The target is an RNA-binding S4 domain-containing protein from Betaproteobacteria.

Target sequence: MSADADRIRLDKWLWAARFFKTRSLASQAIDLGRIRIEGERIKPAREARVGDLLDVQVGDQRLQVVIRALSTQRGPASVARELYLETAESIARRKRRNEQRAAEPVQSIKGRPTKRDRRELGKIFRG

Starting nanobody, numbered sequentially along its chain: QVQLQESGGGLVQAGGSLRLSCAASGNISSFLRMGWYRQAPGKEREFVAAILRSGETYYADSVKGRFTISRDNAKNTVYLQMNSLKPEDTAVYYCASGSRRYWGQGTQVTVSS

Folding the sequences together gives this model.
């Protein structure tokens, strides 16, 4: 919407899209190699562009999204979901993982994400 | 290195159709995505459509339902079928790959009212 939306750093876009709670956390994820564009590691100054294919690692989840729109502002979850489209491959991967976890015995599963963690990711993916 | 060459542009009446082609000198199946972009006079280049290696396609809201991106790996070519063309689709259309590292020279599309 604003003129700033044409040239926005990827760390700010990741924060605006609600993948990370703060811009600093998004920048840190970039530095750690948890964010890739078209499979390639990026520098923190890389700008977000509509049409970019992103790999985003959040916790033990890995998402692949196409940037649909740019924003300099962090709105509610419904607005944030409009900034990207998750690829069908990414959705299928999450579905298979959920099916595998549902088939596992509860006693043998250690270190599973808490309900809090799943709720945060659910806000990102549900739309 | 990869060289991209667009073709198929031209002058067309509103409501008409055109099919653009993007021939590549390199192996397009090695890129995670290929895309079409366009630039109208005095404006920035904007995203039009993309096709992923998986075959999944994505479109700008302004062209969704009217344009179709596809590819033929045997011919090493990406296509953009443009239907129901509008005067606002007038632009130079570019094919791009490799995180927009490789661009073609562009092909002019002009839609008259």

Every statement about binding here is a prediction drawn from a modelled interface, so structures and outcomes alike are computed rather than measured.

Round 1 mutates the nanobody from S to G at position 54 and Y to T at position 58, both in CDR2. The variant scores far below the starting design. S54 only grazes the target's E89, whereas Y58 rests against the target's V66, L85 and T87. After the mutations, the binder cannot be placed reliably. Losing the large ring over that mostly nonpolar patch is a plausible cause, though glycine may also loosen the loop.

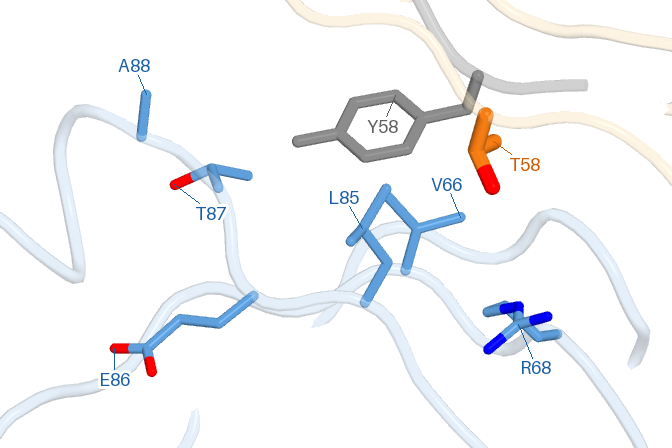
Y to T at position 58 near target V66, L85 and T87, with the old side chain gray, the new one orange and target residues blue. Here and below, any dashes link polar atoms that lie close in one sampled model; only those that persist from model to model count as bonds in the text.

Round 2 returns to the starting design with R to E at position 33 in CDR1 and R to T at position 101 in CDR3. The modelled interaction gets much weaker. The original arginines form salt bridges with the target's E38 and E40, respectively, and R33 also hydrogen-bonds to the backbone of target G51. The variant has no dependable pose, but removing two positive charges and adding a negative one probably suits this acidic loop poorly.

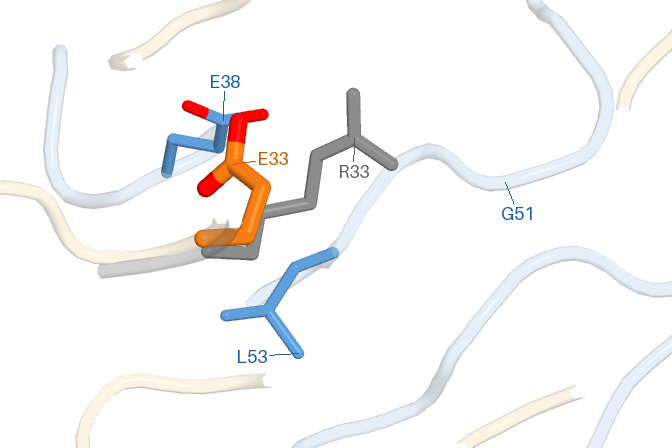
R to E at position 33, overlaid on the earlier pose beside target E38, G51 and L53.

Round 3 combines R to H at position 33 with Y to V at position 58, and is predicted to diminish binding. The new contacts are uncertain. Histidine is shorter than arginine and mostly uncharged, so it is unlikely to keep the salt bridge to target E38, while valine offers less surface than tyrosine to target V66 and L85. Either could account for the decline.

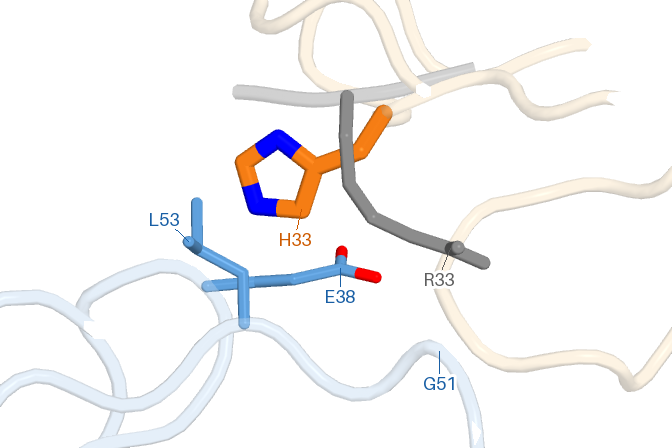
R to H at position 33, with target E38, G51 and L53.

Round 4 pairs R to H at position 33 with R to Q at position 100 in CDR3. It scores below the starting design. The binder's R100 lies against the target's R49, putting two positive charges close together. Neutral glutamine might ease that repulsion, but any benefit could be hidden by the loss of R33, and the model gives no clear placement to settle the matter.

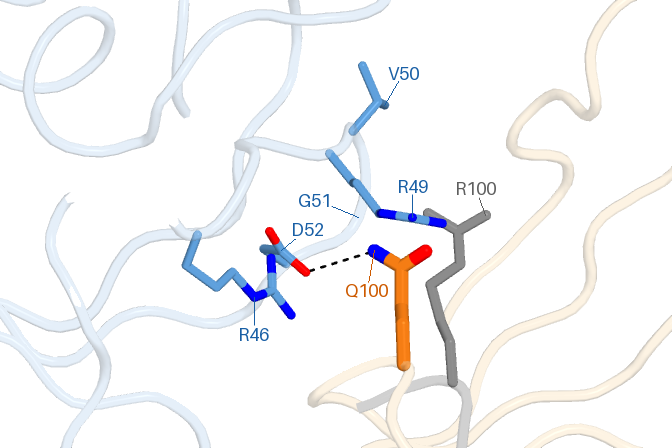
R to Q at position 100, near target R46, R49 and D52.

Round 5 introduces L to R at position 52 in CDR2 and R to W at position 100. Predicted binding falls sharply. The binder's L52 originally nestles against the target's L53 and T87, where a charged group may be costly to bury. Tryptophan may also be too bulky beside target R49. Without a trustworthy pose for the variant, both explanations remain tentative.

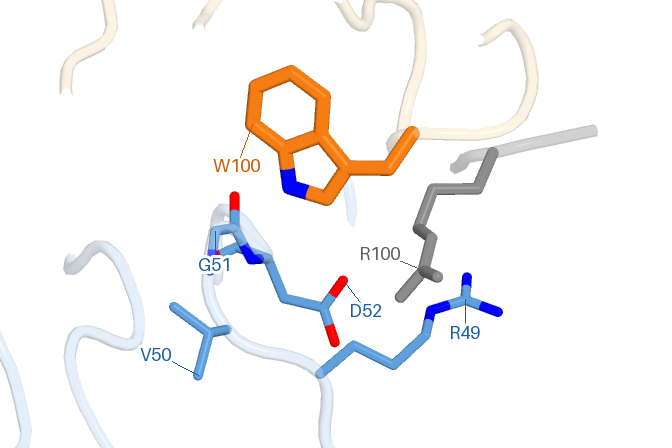
R to W at position 100, alongside target R49, V50, G51 and D52.

Round 6 makes L to I at position 32 in CDR1 and Y to F at position 58. The pair is predicted to boost binding greatly, and both mutations are carried forward in the best design so far. I32 touches target E38 as leucine did, and F58 covers the same target V66, L85 and T87 as tyrosine, so the contacts alone do not explain the gain. Dropping the hydroxyl may suit the nonpolar patch, and isoleucine's branching may steady CDR1, but their contributions cannot be separated.

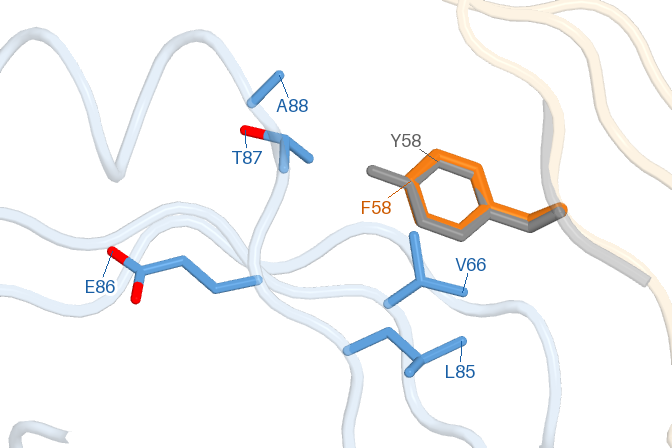
Y to F at position 58, with target V66, L85 and T87.

Round 7 tries L to F at position 52 and S to Y at position 99 in CDR3. It scores about level with the best design so far, and neither mutation is kept. F52 retains leucine's contacts with target L53 and T87 and adds V66. Where S99 leans only on target E38, Y99 also reaches I37 and R46, hydrogen-bonding to R46 and, through its backbone, to E38. The binder's R33, however, loses its packing against E38. A wider set of contacts need not mean stronger predicted binding.

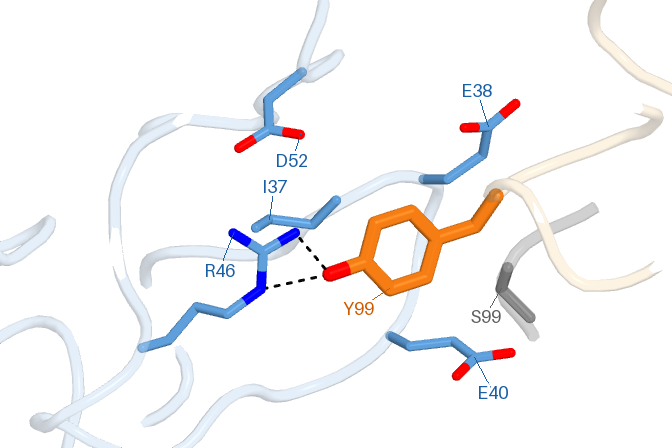
S to Y at position 99, among target I37, E38 and R46.

Round 8 brings F to I at position 58 and G to S at position 98 in CDR3. The modelled interaction is essentially unchanged, so the best design so far stands. I58 keeps target V66 and L85 but trades T87 for R68, while S98 only brushes the target. The binder shifts: its L52 meets target V66 and its R53 forms a salt bridge with target E89, but its I32, R33 and E56 each lose packing. These gains and losses appear to cancel.

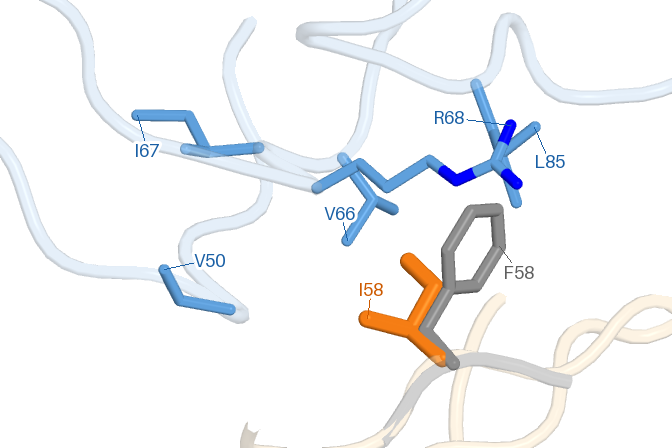
F to I at position 58 near target V66, R68 and L85, with the old binder overlaid on the new pose.

Round 9 changes S to G at position 99 and R to K at position 101. The variant scores above the best design so far and replaces it, carrying both mutations forward. G99 gives up most of serine's contact with target E38. R101 has no stable partner in the round 6 design, whereas K101 forms a salt bridge with target E40. The binder's D61 also settles against target R68. Glycine's flexibility may help lysine reach its partner, although neither mutation is tested alone.

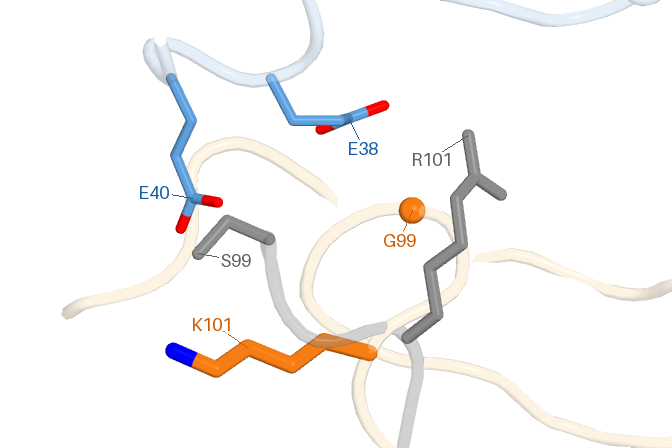
S to G at position 99 and R to K at position 101 near target E38 and E40, with the old binder overlaid on the new pose.

Round 10 applies R to G at position 33 and G to N at position 98, which is predicted to diminish binding severely. G33 hardly reaches target E38, and arginine's packing, salt bridge and hydrogen bond to target G51 all disappear. The binder's N98 and G99 gain backbone hydrogen bonds to E38, but these seem a poor substitute for a long, charged side chain.

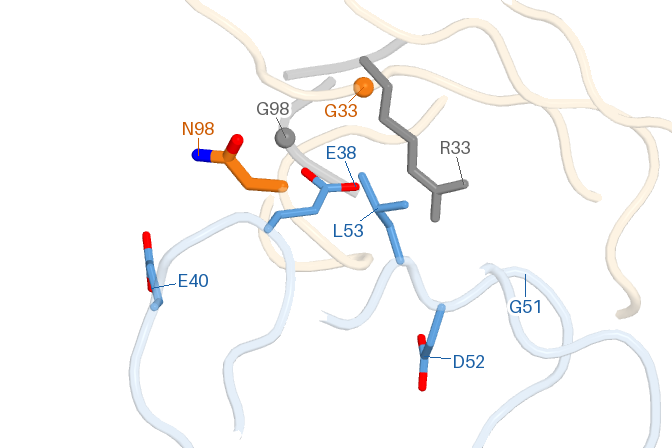
R to G at position 33 and G to N at position 98, with target E38, G51 and L53.

Round 11 tests E to T at position 56 in CDR2 and G to L at position 98. The result scores far below the best design so far. E56 lies along target T87 and A88 and hydrogen-bonds to the A88 backbone, while G98 skims target E38. The variant's placement is unresolved. Threonine may be too short to keep that bond, and leucine may crowd CDR3 or alter its shape.

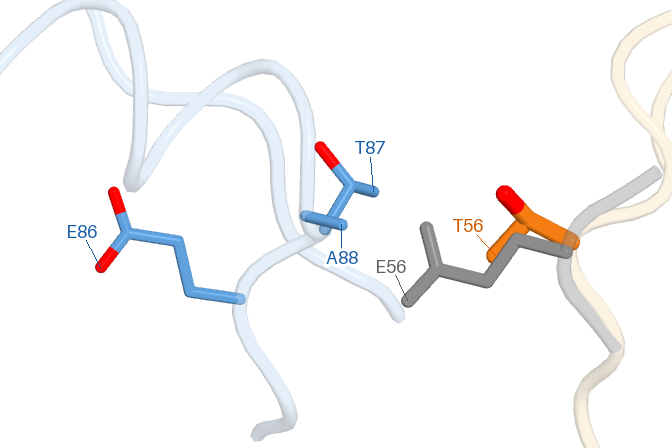
E to T at position 56, overlaid on the earlier pose beside target E86, T87 and A88.

Round 12 mutates G to R at position 99 and K to L at position 101. The modelled interaction becomes far weaker. Leucine cannot replace lysine's salt bridge to target E40, and R99 makes only glancing contact with target E38 and E40. The binder's R100 and D61 also lose packing against target R49 and R68, respectively. Positive charge apparently needs to be well positioned, since moving it along the loop does not preserve the pairing.

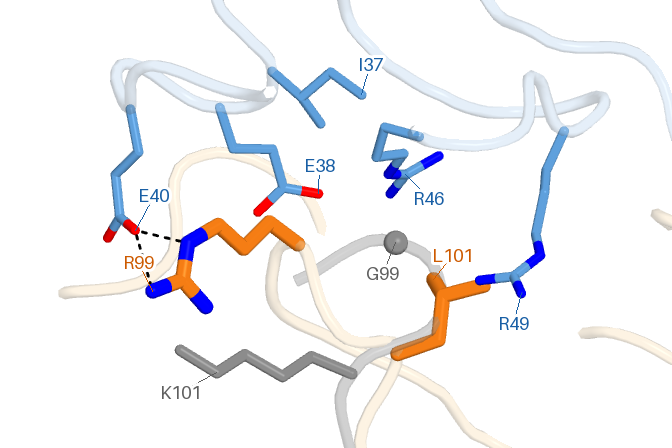
G to R at position 99 and K to L at position 101 near target E38, E40 and R49, with the old binder overlaid on the new pose.

Round 13 joins G to D at position 98 with K to R at position 101, and scores below the best design so far. The contacts offer little explanation: R101 keeps the salt bridge to target E40, and D98, like glycine, scarcely meets target E38. Aspartate may be repelled by this acidic loop, though a preference for lysine at position 101 is also possible.

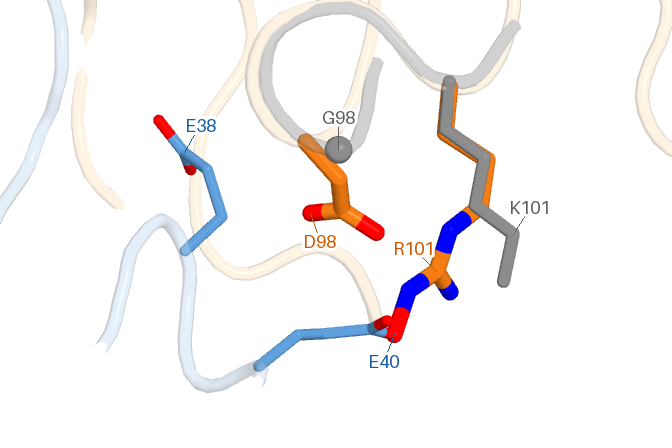
G to D at position 98 and K to R at position 101, beside target E38 and E40.

Round 14 makes F to L at position 31 and R to K at position 33, both in CDR1. Predicted binding holds about steady, and the mutations are not adopted. Neither residue at position 31 has a lasting target contact. K33 reproduces arginine's salt bridge to target E38 and hydrogen bond to the G51 backbone, and also touches target L53. The binder's G98 and G99 gain backbone hydrogen bonds to E38, while its D61 loses packing against target R68. This suggests that either long, positive side chain can serve at position 33.

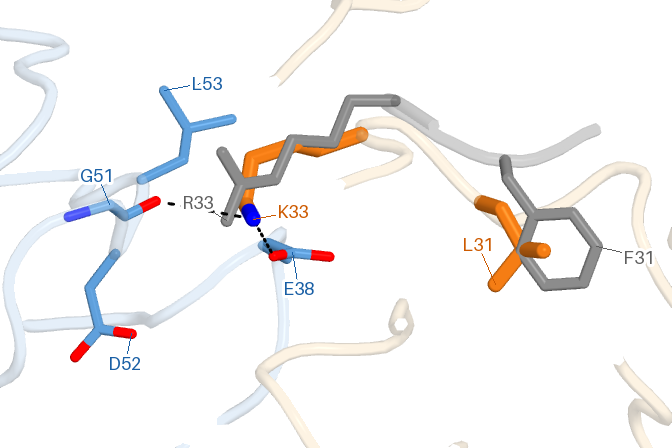
F to L at position 31 and R to K at position 33, with target E38, G51 and L53.

Round 15 introduces I to N at position 32 and R to Y at position 100. Together they are predicted to diminish binding greatly. In the best design so far, I32 sits against target E38 and L53, but polar N32 makes only faint contact there. Y100 stays against target R49 without the like-charge pairing. Lost packing at position 32 is therefore a likely cause, though a cost from tyrosine cannot be excluded.

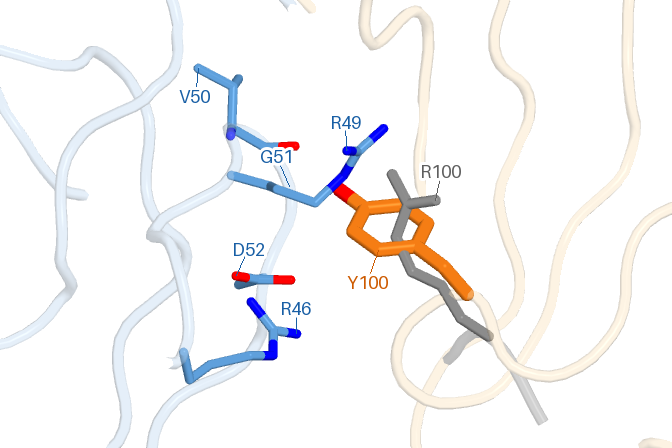
R to Y at position 100, near target R46, R49 and D52.

Round 16 combines F to L at position 58 with G to D at position 98, and the modelled interaction gets weaker. Much as in round 8, the binder shifts, L58 exchanges target T87 for R68, and the binder's I32, R33 and E56 lose some of their earlier packing. D98 remains at the fringe of target E38. Since a similar shift was tolerated with I58 and S98, suspicion again falls on aspartate, although leucine may also fit less well.

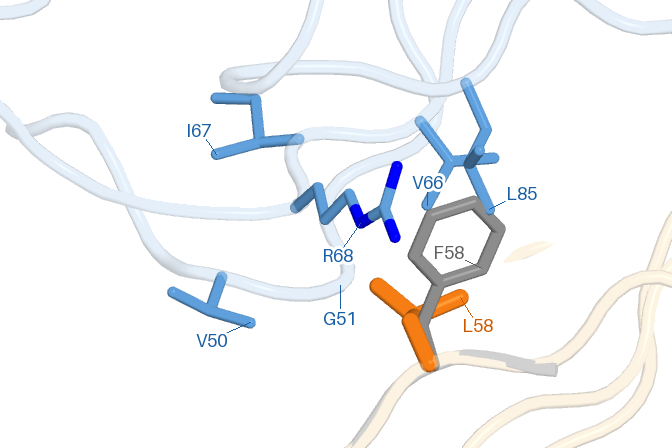
F to L at position 58 near target V66, R68 and L85, with the old binder overlaid on the new pose.

Round 17 tries I to R at position 32 and G to S at position 99. It scores below the best design so far. R32 keeps contact with target E38 and gains a salt bridge to D55, but leaves L53, while S99 contributes little contact. The binder's R100 pairs with target D52 yet also approaches the positive R46. The new salt bridges seem not to repay the lost nonpolar contact, added repulsion or reduced loop flexibility.

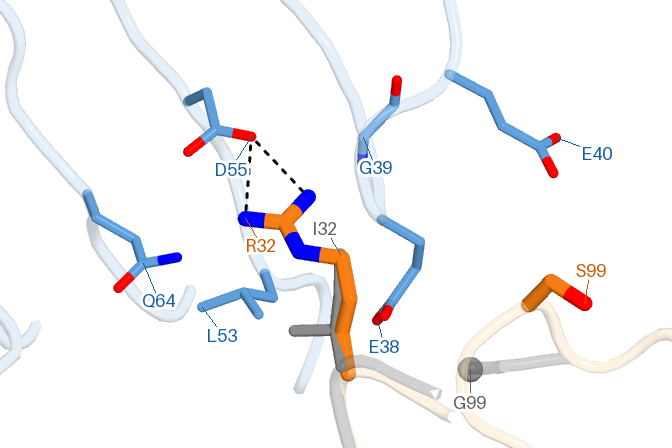
I to R at position 32 and G to S at position 99, among target E38, E40, L53 and D55.

Round 18 changes I to V at position 32 and R to I at position 33. The modelled interaction weakens steeply. Both new side chains lie against target E38 and L53, so packing survives, but I33 can form neither the salt bridge to E38 nor the hydrogen bond to target G51. This points to the charged tip of residue 33 as the feature that matters.

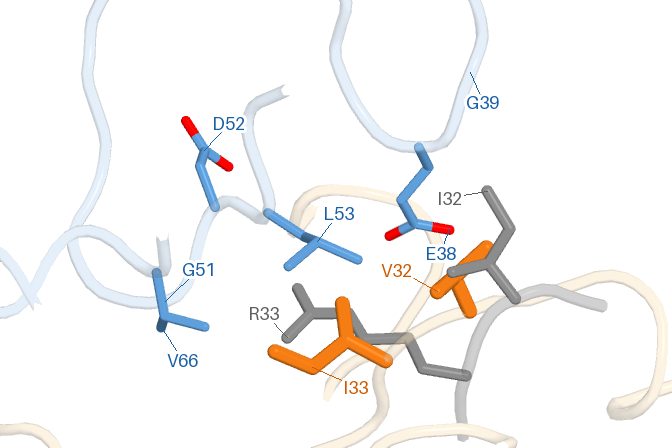
I to V at position 32 and R to I at position 33, with target E38, G51 and L53.

The best design overall comes from round 9. It carries L to I at position 32, Y to F at position 58, S to G at position 99 and R to K at position 101. It scores far above the starting nanobody, and its interface is modelled with confidence.

Final sequence: QVQLQESGGGLVQAGGSLRLSCAASGNISSFIRMGWYRQAPGKEREFVAAILRSGETFYADSVKGRFTISRDNAKNTVYLQMNSLKPEDTAVYYCASGGRKYWGQGTQVTVSS

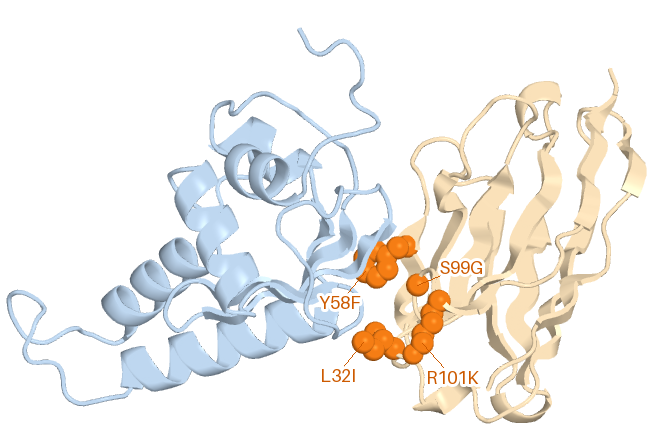
The whole final complex, with the target pale blue, the binder pale orange and side chains that differ from the start as orange spheres.

Against this target, the predictions favor well-placed positive charges facing the acidic loop, together with nonpolar packing on the nearby strands. Binder position 33 calls for arginine or lysine to engage target E38 and the G51 backbone, and position 101 for a positive partner to target E40, lysine in the best design. Position 32 suits a hydrophobic residue such as isoleucine beside target L53, and position 52 accepts leucine or phenylalanine against target T87. Position 58 suits phenylalanine over target V66, L85 and T87, with isoleucine tolerated in a shifted pose. Glycines work well at positions 98 and 99, though serine and tyrosine, respectively, appear acceptable.

The best model also retains the binder's E56 against target T87 and A88, and its R100 against target R49 despite their like charges. Framework residues left unmutated complete the interface: F47 rests on target V50 and G51, while E44 and D61 form salt bridges with target R7 and R68.

Because the mutations come in pairs, these preferences for single positions are inferences. With that caution, the predictions argue against removing the positive charge at 33 or 101, putting polar or charged residues at 32 or 52, shrinking 58 to threonine or valine, shortening E56, and placing aspartate at 98 beside the target's acidic loop.